The target was a DUF3006 domain-containing protein from Deinococcus.

Target sequence: MRDGQERWTVDGIEDGPQGRLARVERGDGLTFDVPLSVLPPGTREGDLLAVQEGPDGVTLHLLPAETHARRVAAQRELDALNGAAPDTEGEITL

Starting binder sequence: MEELAKKIKEYAKAGDYEKAREAFRELIEELQKMPPEEFQETLSRIYFELEAEGVEMPPAMQANYLNALRYLRRRQ

Predicted starting complex, target first:
């Protein structure tokens, strides 16, 4: 899937003055904020989005399997690091 | 630019989504003449305003929006 090789990442979702905004990062690192409603329904922070060309422009598709696999791999790396470097408390809150 | 935004609202209110889509495409083309930061902020604001007026944004308009962001130039 050649067009699907371009992926954008949802860095965060926050409330903006006119509504919910999603911060999206292109593969080249450029970030921009868009209304959340422009993204596929169900988009969450950390999601990968496949960028595809269509007749009217760009369409985005959630990549739930790839997002999940990436999260699992990242969690495994964090768990391995935490096992080597004790975590006493607090990556939490605040 | 304000006239194009008004046309989009009027066409969508009338249910003429083809003309609304066409006017939105023209609006994006005019906005693309702005610096990248101003472009994305202005486009986002207008999109929210359309939603606040009850305009449902069809996929073709969203595709135009996202296409403009795909080609947004970096300044870094």
């Amino acid at each position: 899937m050649r067009d699907g090789q371009e992926r954008w990442t949802v860095d965060g979702i926050e409330d903006g003055p006119q509504g919910r905004l999603a911060r999206v990062e292109r593969g080249d690192g450029l970030t921009f904020d868009v209304p959340l409603s422009v993204l596929p329904p169900g988009t969450r922070e950390g999601d990968l989005l496949a960028v595809q060309e269509g007749p009217d422009g760009v369409t985005l598709h959630l990549l739930p399997a790839e997002t999940h696999a990436r999260r699992v791999a990242a969690q495994r790396e964090l768990d391995a690091l935490n096992g080597a470097a004790p975590d006493t408390e607090g990556e939490i809150t605040l | 630019m304000e006239e194009l935004a008004k046309k989009i609202k009027e066409y969508a209110k009338a249910g003429d989504y083809e003309k609304a889509r066409e006017a939105f495409r023209e609006l994006i083309e005019e906005l693309q003449k702005m610096p990248p930061e101003e472009f994305q902020e202005t486009l986002s604001r207008i999109y929210f305003e359309l939603e606040a007026e009850g305009v449902e944004m069809p996929p073709a308009m969203q595709a135009n929006y996202l296409n403009a962001l795909r080609y947004l130039r970096r300044r870094q």

All structures and binding changes described here were predicted by computer, not measured in the laboratory.

## Mutant 1

The starting binder, the first template, received three mutations: phenylalanine 48 to leucine, glutamate 51 to serine and arginine 70 to asparagine. Phe48 had rested against target residues 18, 19, 21 and 35, Glu51 had hydrogen-bonded to target Ser37, and Arg70 had formed salt bridges with target Glu6 and Glu53. In our computational screen, the mutant was predicted to bind more weakly. The shorter side chains lost that hydrogen bond, both salt bridges and some packing, any of which could have mattered.

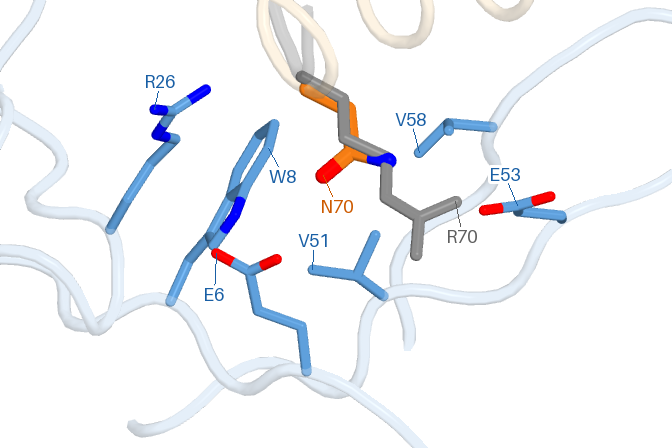
Arginine 70 to asparagine near target Glu6, Trp8 and Glu53, with the old side chain gray, the new one orange and target residues blue. Only one of the repeated predictions is pictured each time, with dashes for its possible hydrogen bonds; the text goes by what most predictions agree on, which may be fewer bonds.

## Mutant 2

This mutant changed serine 44 to leucine, glutamate 56 to lysine and asparagine 67 to serine. Ser44 had grazed target Leu21 and Pro35, Asn67 had met target Gly57 and Val58, and Glu56 had no stable contact. Afterward, the predicted affinity was about the same. Leu44 packed against target Leu21, Val34 and Pro35, but the extra nonpolar contact brought no evident net gain.

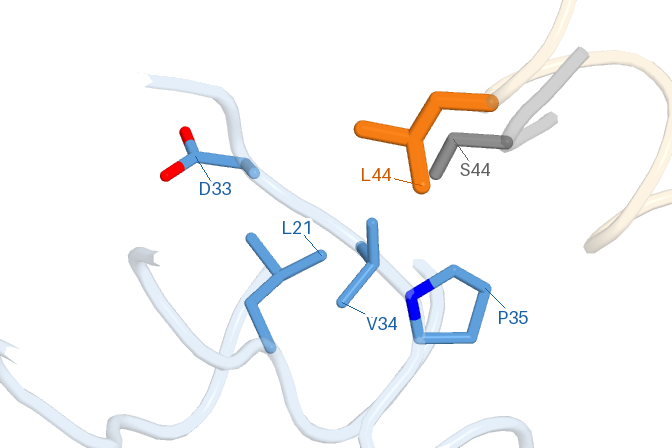
Serine 44 to leucine near target Leu21, Val34 and Pro35.

## Mutant 3

The mutations were glutamate 51 to arginine, alanine 60 to valine and tyrosine 71 to leucine. The old residues had hydrogen-bonded to target Ser37, touched target Asp56 and hydrogen-bonded to target Glu53, respectively. Computed against the template, the outcome was negative for binding. Val60 kept its contact, but both hydrogen bonds disappeared, a plausible cause.

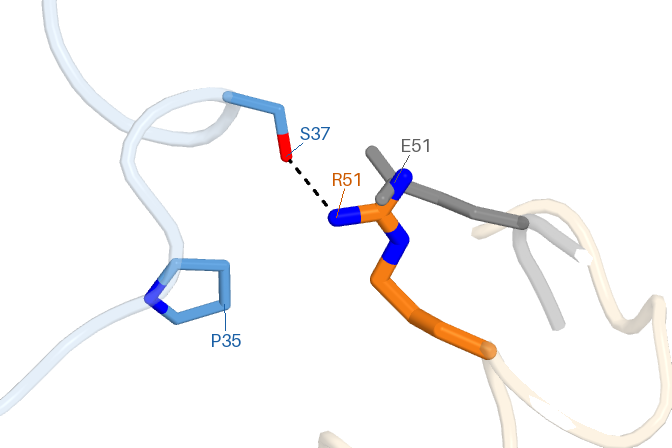
Glutamate 51 to arginine near target Pro35 and Ser37.

## Mutant 4

Glutamate 53 to serine, glutamine 62 to isoleucine and arginine 75 to proline came together. Only Gln62 had a steady contact, a hydrogen bond to the backbone of target Ser37. The screen predicted stronger binding, and this mutant became the template. Ile62 packed against target Val38, Pro75 brushed target Leu30, and Ser53 made no lasting contact. Pairing two branched nonpolar side chains may have helped, although no mutation was tested alone.

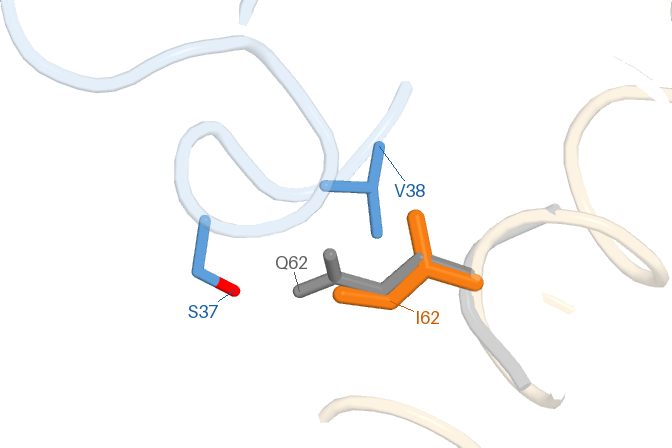
Glutamine 62 to isoleucine near target Ser37 and Val38.

## Mutant 5

Next came leucine 69 to isoleucine and arginine 73 to valine. Leu69 had lain against target Phe32, its backbone bonded to target Arg26, while Arg73 had skimmed target Leu30. After these mutations, the modelled affinity was lower. Ile69 additionally reached target Trp8 and Val34, but binder Leu72 left target Leu30 and binder Arg74 lost its bonds to target Asp28. Disturbing this loop may have outweighed the added packing.

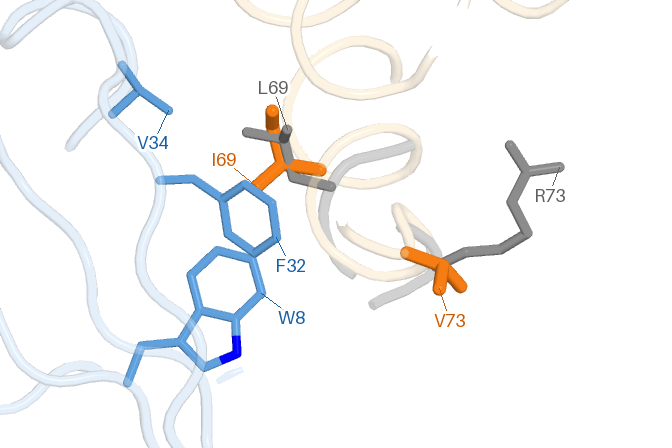
Leucine 69 to isoleucine and arginine 73 to valine, with target Trp8, Phe32 and Val34.

## Mutant 6

The mutations were serine 44 to glycine and arginine 45 to asparagine. Ser44 had made only glancing contacts, while Arg45 had touched target Gln18 and bonded to it through the backbone. The computed outcome was essentially flat for binding. Asn45 kept the packing without the bond, suggesting that neither original side chain was essential.

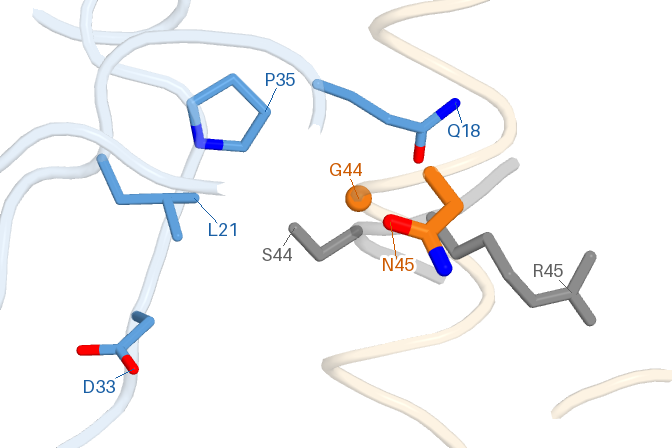
Serine 44 to glycine and arginine 45 to asparagine near target Gln18 and Pro35.

## Mutant 7

Leucine 66 to arginine was paired with leucine 69 to methionine. Leu66 had contacted target Val58 and Leu60, and Leu69 target Phe32 and Arg26. The pair was predicted to leave binding roughly unchanged. Arg66 preserved the packing, probably through its long aliphatic stem, and bonded to the backbone of target Val38; Met69 added target Val34. The loss of binder Ala63's backbone bond to target Val58 may have offset these gains.

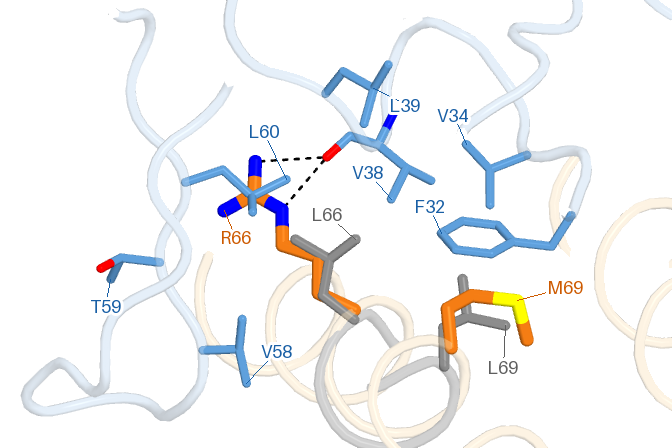
Leucine 66 to arginine and leucine 69 to methionine near target Phe32, Val38 and Val58.

## Mutant 8

This mutant changed tyrosine 47 to proline and arginine 74 to isoleucine. Tyr47 had covered target Pro35 and Val38, and Arg74 had formed a salt bridge and a hydrogen bond with target Asp28. With both mutations, the expected affinity fell. Pro47 lost target Val38, and Ile74 merely rested against target Asp28. The missing charge pair or proline's tendency to disrupt a helix could have been responsible.

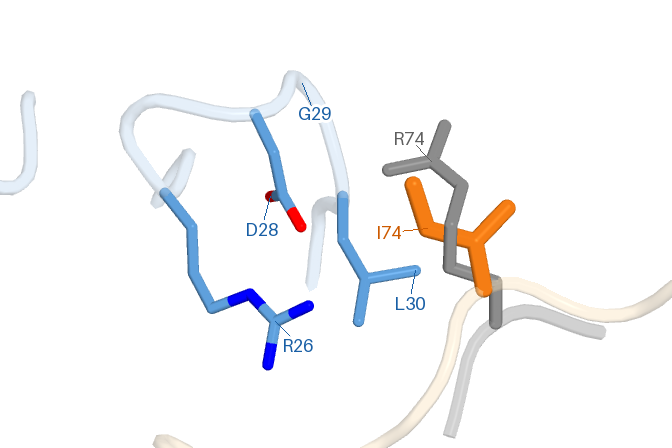
Arginine 74 to isoleucine near target Asp28 and Leu30.

## Mutant 9

The mutations were leucine 69 to glutamine and leucine 72 to tryptophan. These leucines had packed against target Phe32 and Leu30, respectively, and both backbones had bonded to target Arg26. Relative to the template, the computed outcome was strongly negative for binding. The backbone bonds survived, but Trp72 lost target Leu30 and Gln69 placed a polar amide against target Phe32. Both probably suited this nonpolar patch less well than leucine.

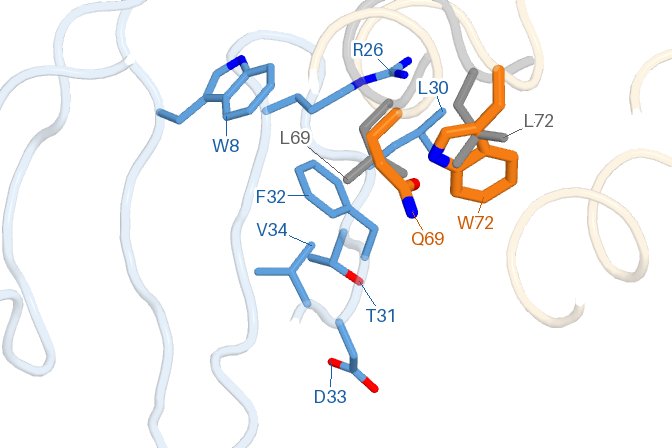
Leucine 69 to glutamine and leucine 72 to tryptophan near target Arg26, Leu30 and Phe32.

## Mutant 10

Alanine 60 to serine accompanied alanine 63 to methionine. Both alanines had touched target Asp56; Ala63 had also met target Gly57 and shared a backbone hydrogen bond with target Val58. The screen predicted little change in binding. Met63 spread across target residues 54 to 59 and kept the bond, which may have mattered more than side-chain area.

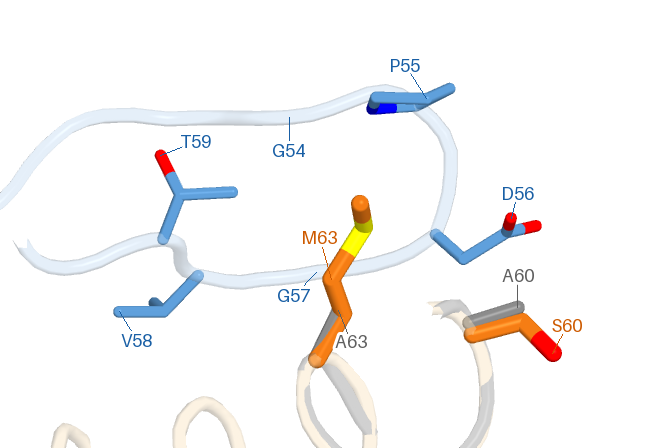
Alanine 60 to serine and alanine 63 to methionine beside target Gly54 through Thr59.

## Mutant 11

Phenylalanine 48 to glutamine was combined with leucine 69 to methionine. Phe48 had contacted target Gln18, Gly19, Leu21 and Pro35, and Leu69 target Phe32 and Arg26. After these mutations, the predicted affinity was higher, and the mutant became the template. Gln48 traded some packing for a hydrogen bond to the backbone of target Arg20, binder Glu49 bonded to target Gln18, and Met69 extended to target Val34. Either the polar bonds or the added packing could have helped, though Met69 had brought no net gain alongside Arg66.

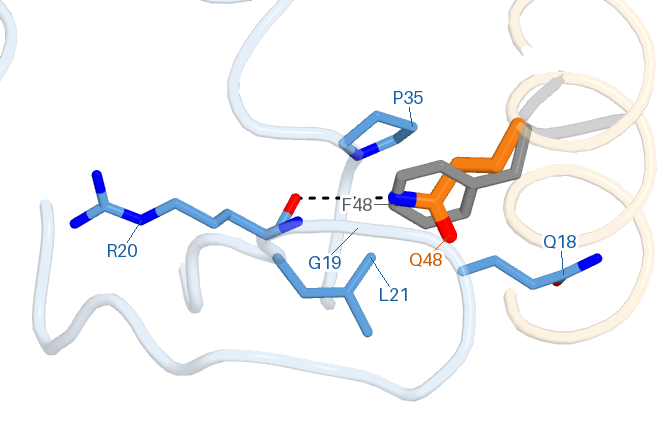
Phenylalanine 48 to glutamine near target Gln18, Arg20 and Pro35.

## Mutant 12

The mutations were serine 44 to leucine, tyrosine 47 to tryptophan and glutamine 48 to phenylalanine. Ser44 had grazed the target, Tyr47 had covered target Pro35 and Val38, and Gln48 had bonded to target Arg20. The computed outcome was about flat for binding. Trp47 kept tyrosine's contacts, while Leu44 and Phe48 both met target Leu21, perhaps compensating for lost hydrogen bonds.

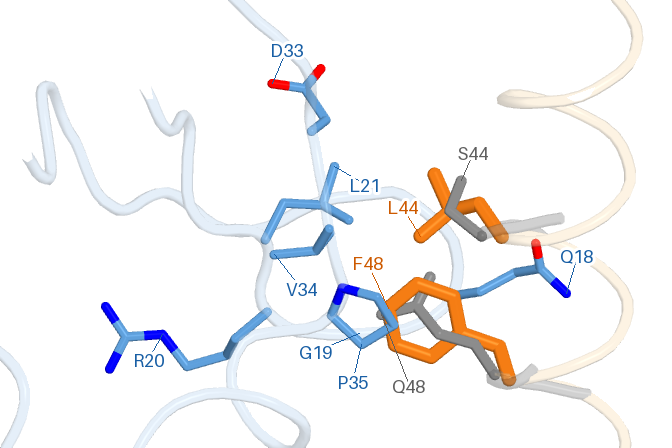
Serine 44 to leucine and glutamine 48 to phenylalanine near target Arg20, Leu21 and Pro35.

## Mutant 13

Here glutamine 48 to phenylalanine came with asparagine 67 to serine. Gln48 had bonded to target Arg20, and Asn67 had rested on target Gly57 and Val58. Binding was predicted to stay about the same. Phe48 regained its original contacts, while Ser67 made only light ones. This cautioned against crediting the earlier gain to Gln48 alone.

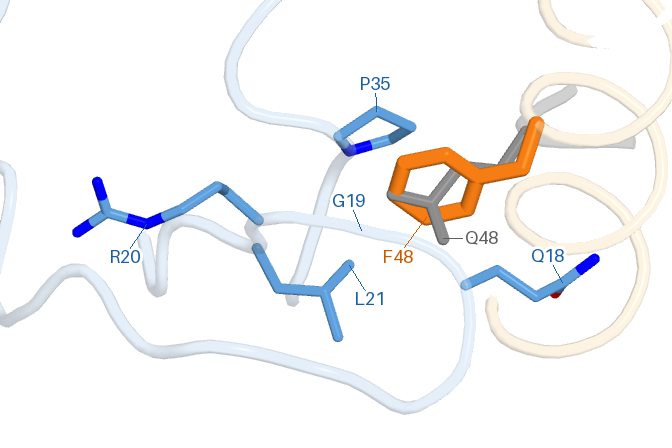
Glutamine 48 to phenylalanine near target Gln18, Arg20 and Leu21.

## Mutant 14

This mutant changed glutamate 49 to leucine, glutamate 51 to aspartate and alanine 63 to threonine. The old residues had hydrogen-bonded to target Gln18, Ser37 and Val58, respectively. Afterward, the modelled affinity was much lower. All three bonds vanished, probably a cumulative loss. Leucine's side chain cannot hydrogen-bond, aspartate has a shorter reach, and threonine's branching may have hindered the close approach of the backbones.

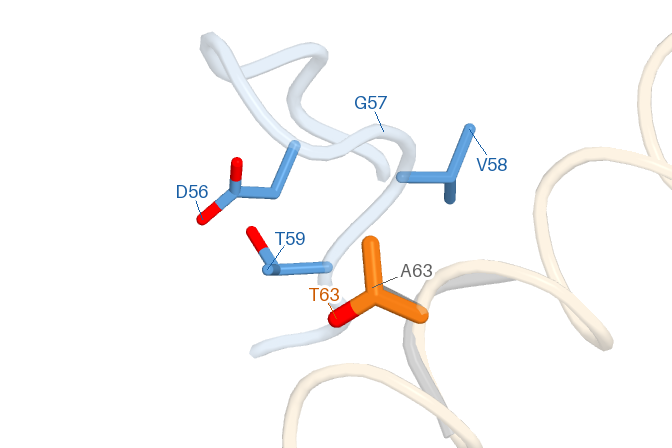
Alanine 63 to threonine near target Asp56, Gly57 and Val58.

## Mutant 15

The mutations were arginine 45 to histidine, glutamate 51 to aspartate and tyrosine 71 to glutamate. Glu51 had bonded to target Ser37, while Arg45 had brushed target Gln18, and Tyr71 target Arg26 and Glu53. The computed outcome was sharply negative for binding. Asp51 kept the hydrogen bond this time, but binder Gln40 lost its hold on target Phe32 and Asp33. The contacts did not clearly explain so large a drop.

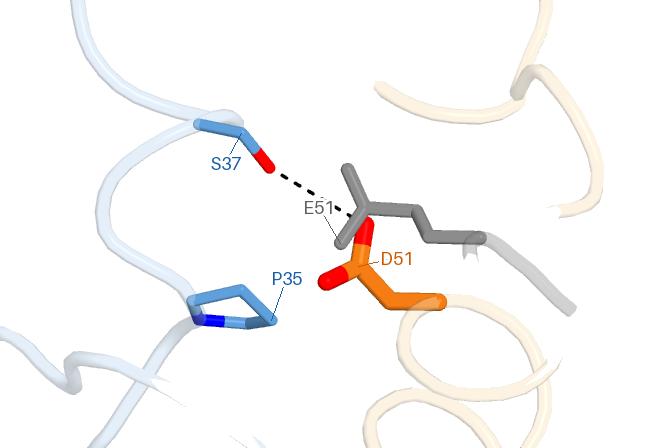
Glutamate 51 to aspartate near target Pro35 and Ser37.

## Mutant 16

Arginine 45 to glutamate, tyrosine 65 to phenylalanine and leucine 72 to glutamate came together. Arg45 had skimmed target Gln18, Tyr65 had covered target Val34, Pro35 and Val38, and Leu72 had engaged target Arg26 and Leu30. The screen predicted much weaker binding. Phe65 kept its packing. Glu72 formed a salt bridge with target Arg26 but lost leucine's backbone bond and packing, and sat near the like-charged target Asp28, making it the likeliest cause.

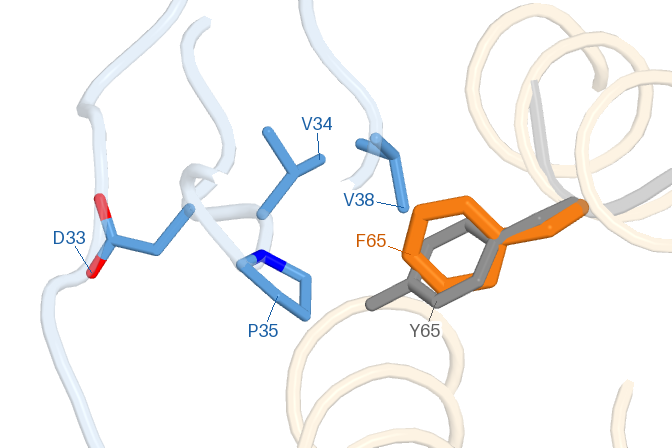
Tyrosine 65 to phenylalanine near target Val34, Pro35 and Val38.

## Mutant 17

The mutations were glutamine 40 to arginine and leucine 66 to aspartate. Gln40 had contacted target Phe32 and the backbone of target Asp33, while Leu66 had nestled among target Val38, Val58 and Leu60. After these mutations, the predicted affinity was far lower. The complex could not be modelled reliably, so the new contacts were unknown. Burying a short, charged side chain among nonpolar ones would be costly, although Arg40 may also have contributed.

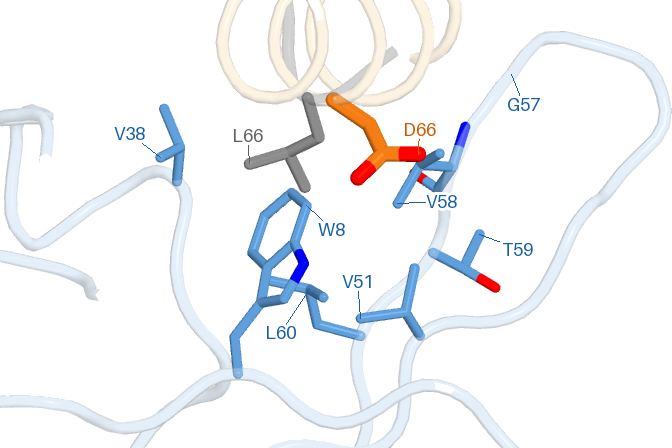
Leucine 66 to aspartate, overlaid on the template's pose near target Val38, Val58 and Leu60.

## What the target wants

The best design was mutant 11, which carried Gln48, Ser53, Ile62, Met69 and Pro75. Its interface was modelled with confidence, and it was predicted to bind far better than the starting binder.

Final binder sequence: MEELAKKIKEYAKAGDYEKAREAFRELIEELQKMPPEEFQETLSRIYQELEASGVEMPPAMIANYLNAMRYLRRPQ

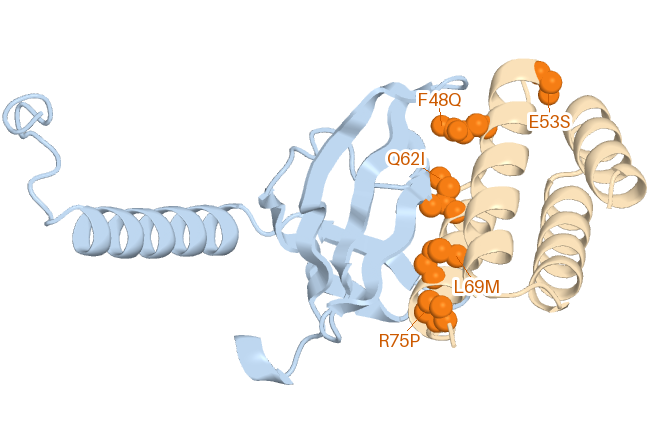
The final complex, with the target pale blue, the binder pale orange and side chains differing from the start as orange spheres.

The predictions favored a nonpolar core from the binder's third and fourth helices and the following loop: aromatic residues at 47 and 65 over target Pro35 and Val38, isoleucine at 62, leucine at 66, methionine or leucine at 69 against target Phe32, and leucine at 72 against target Leu30. Around this core, they favored keeping Glu51 for target Ser37, Arg70 for target Glu6 and Glu53, Arg74 for target Asp28, and the backbone bonds to target Arg26 and Val58. Binder positions 44, 48 and 67 tolerated alternatives, and extra contact area did not reliably help.

The predictions argued against aspartate at binder position 66, glutamine at 69, glutamate or tryptophan at 72, threonine at 63, proline at 47 and replacing Glu51. Because mutations always came in groups, each of these preferences remained an inference.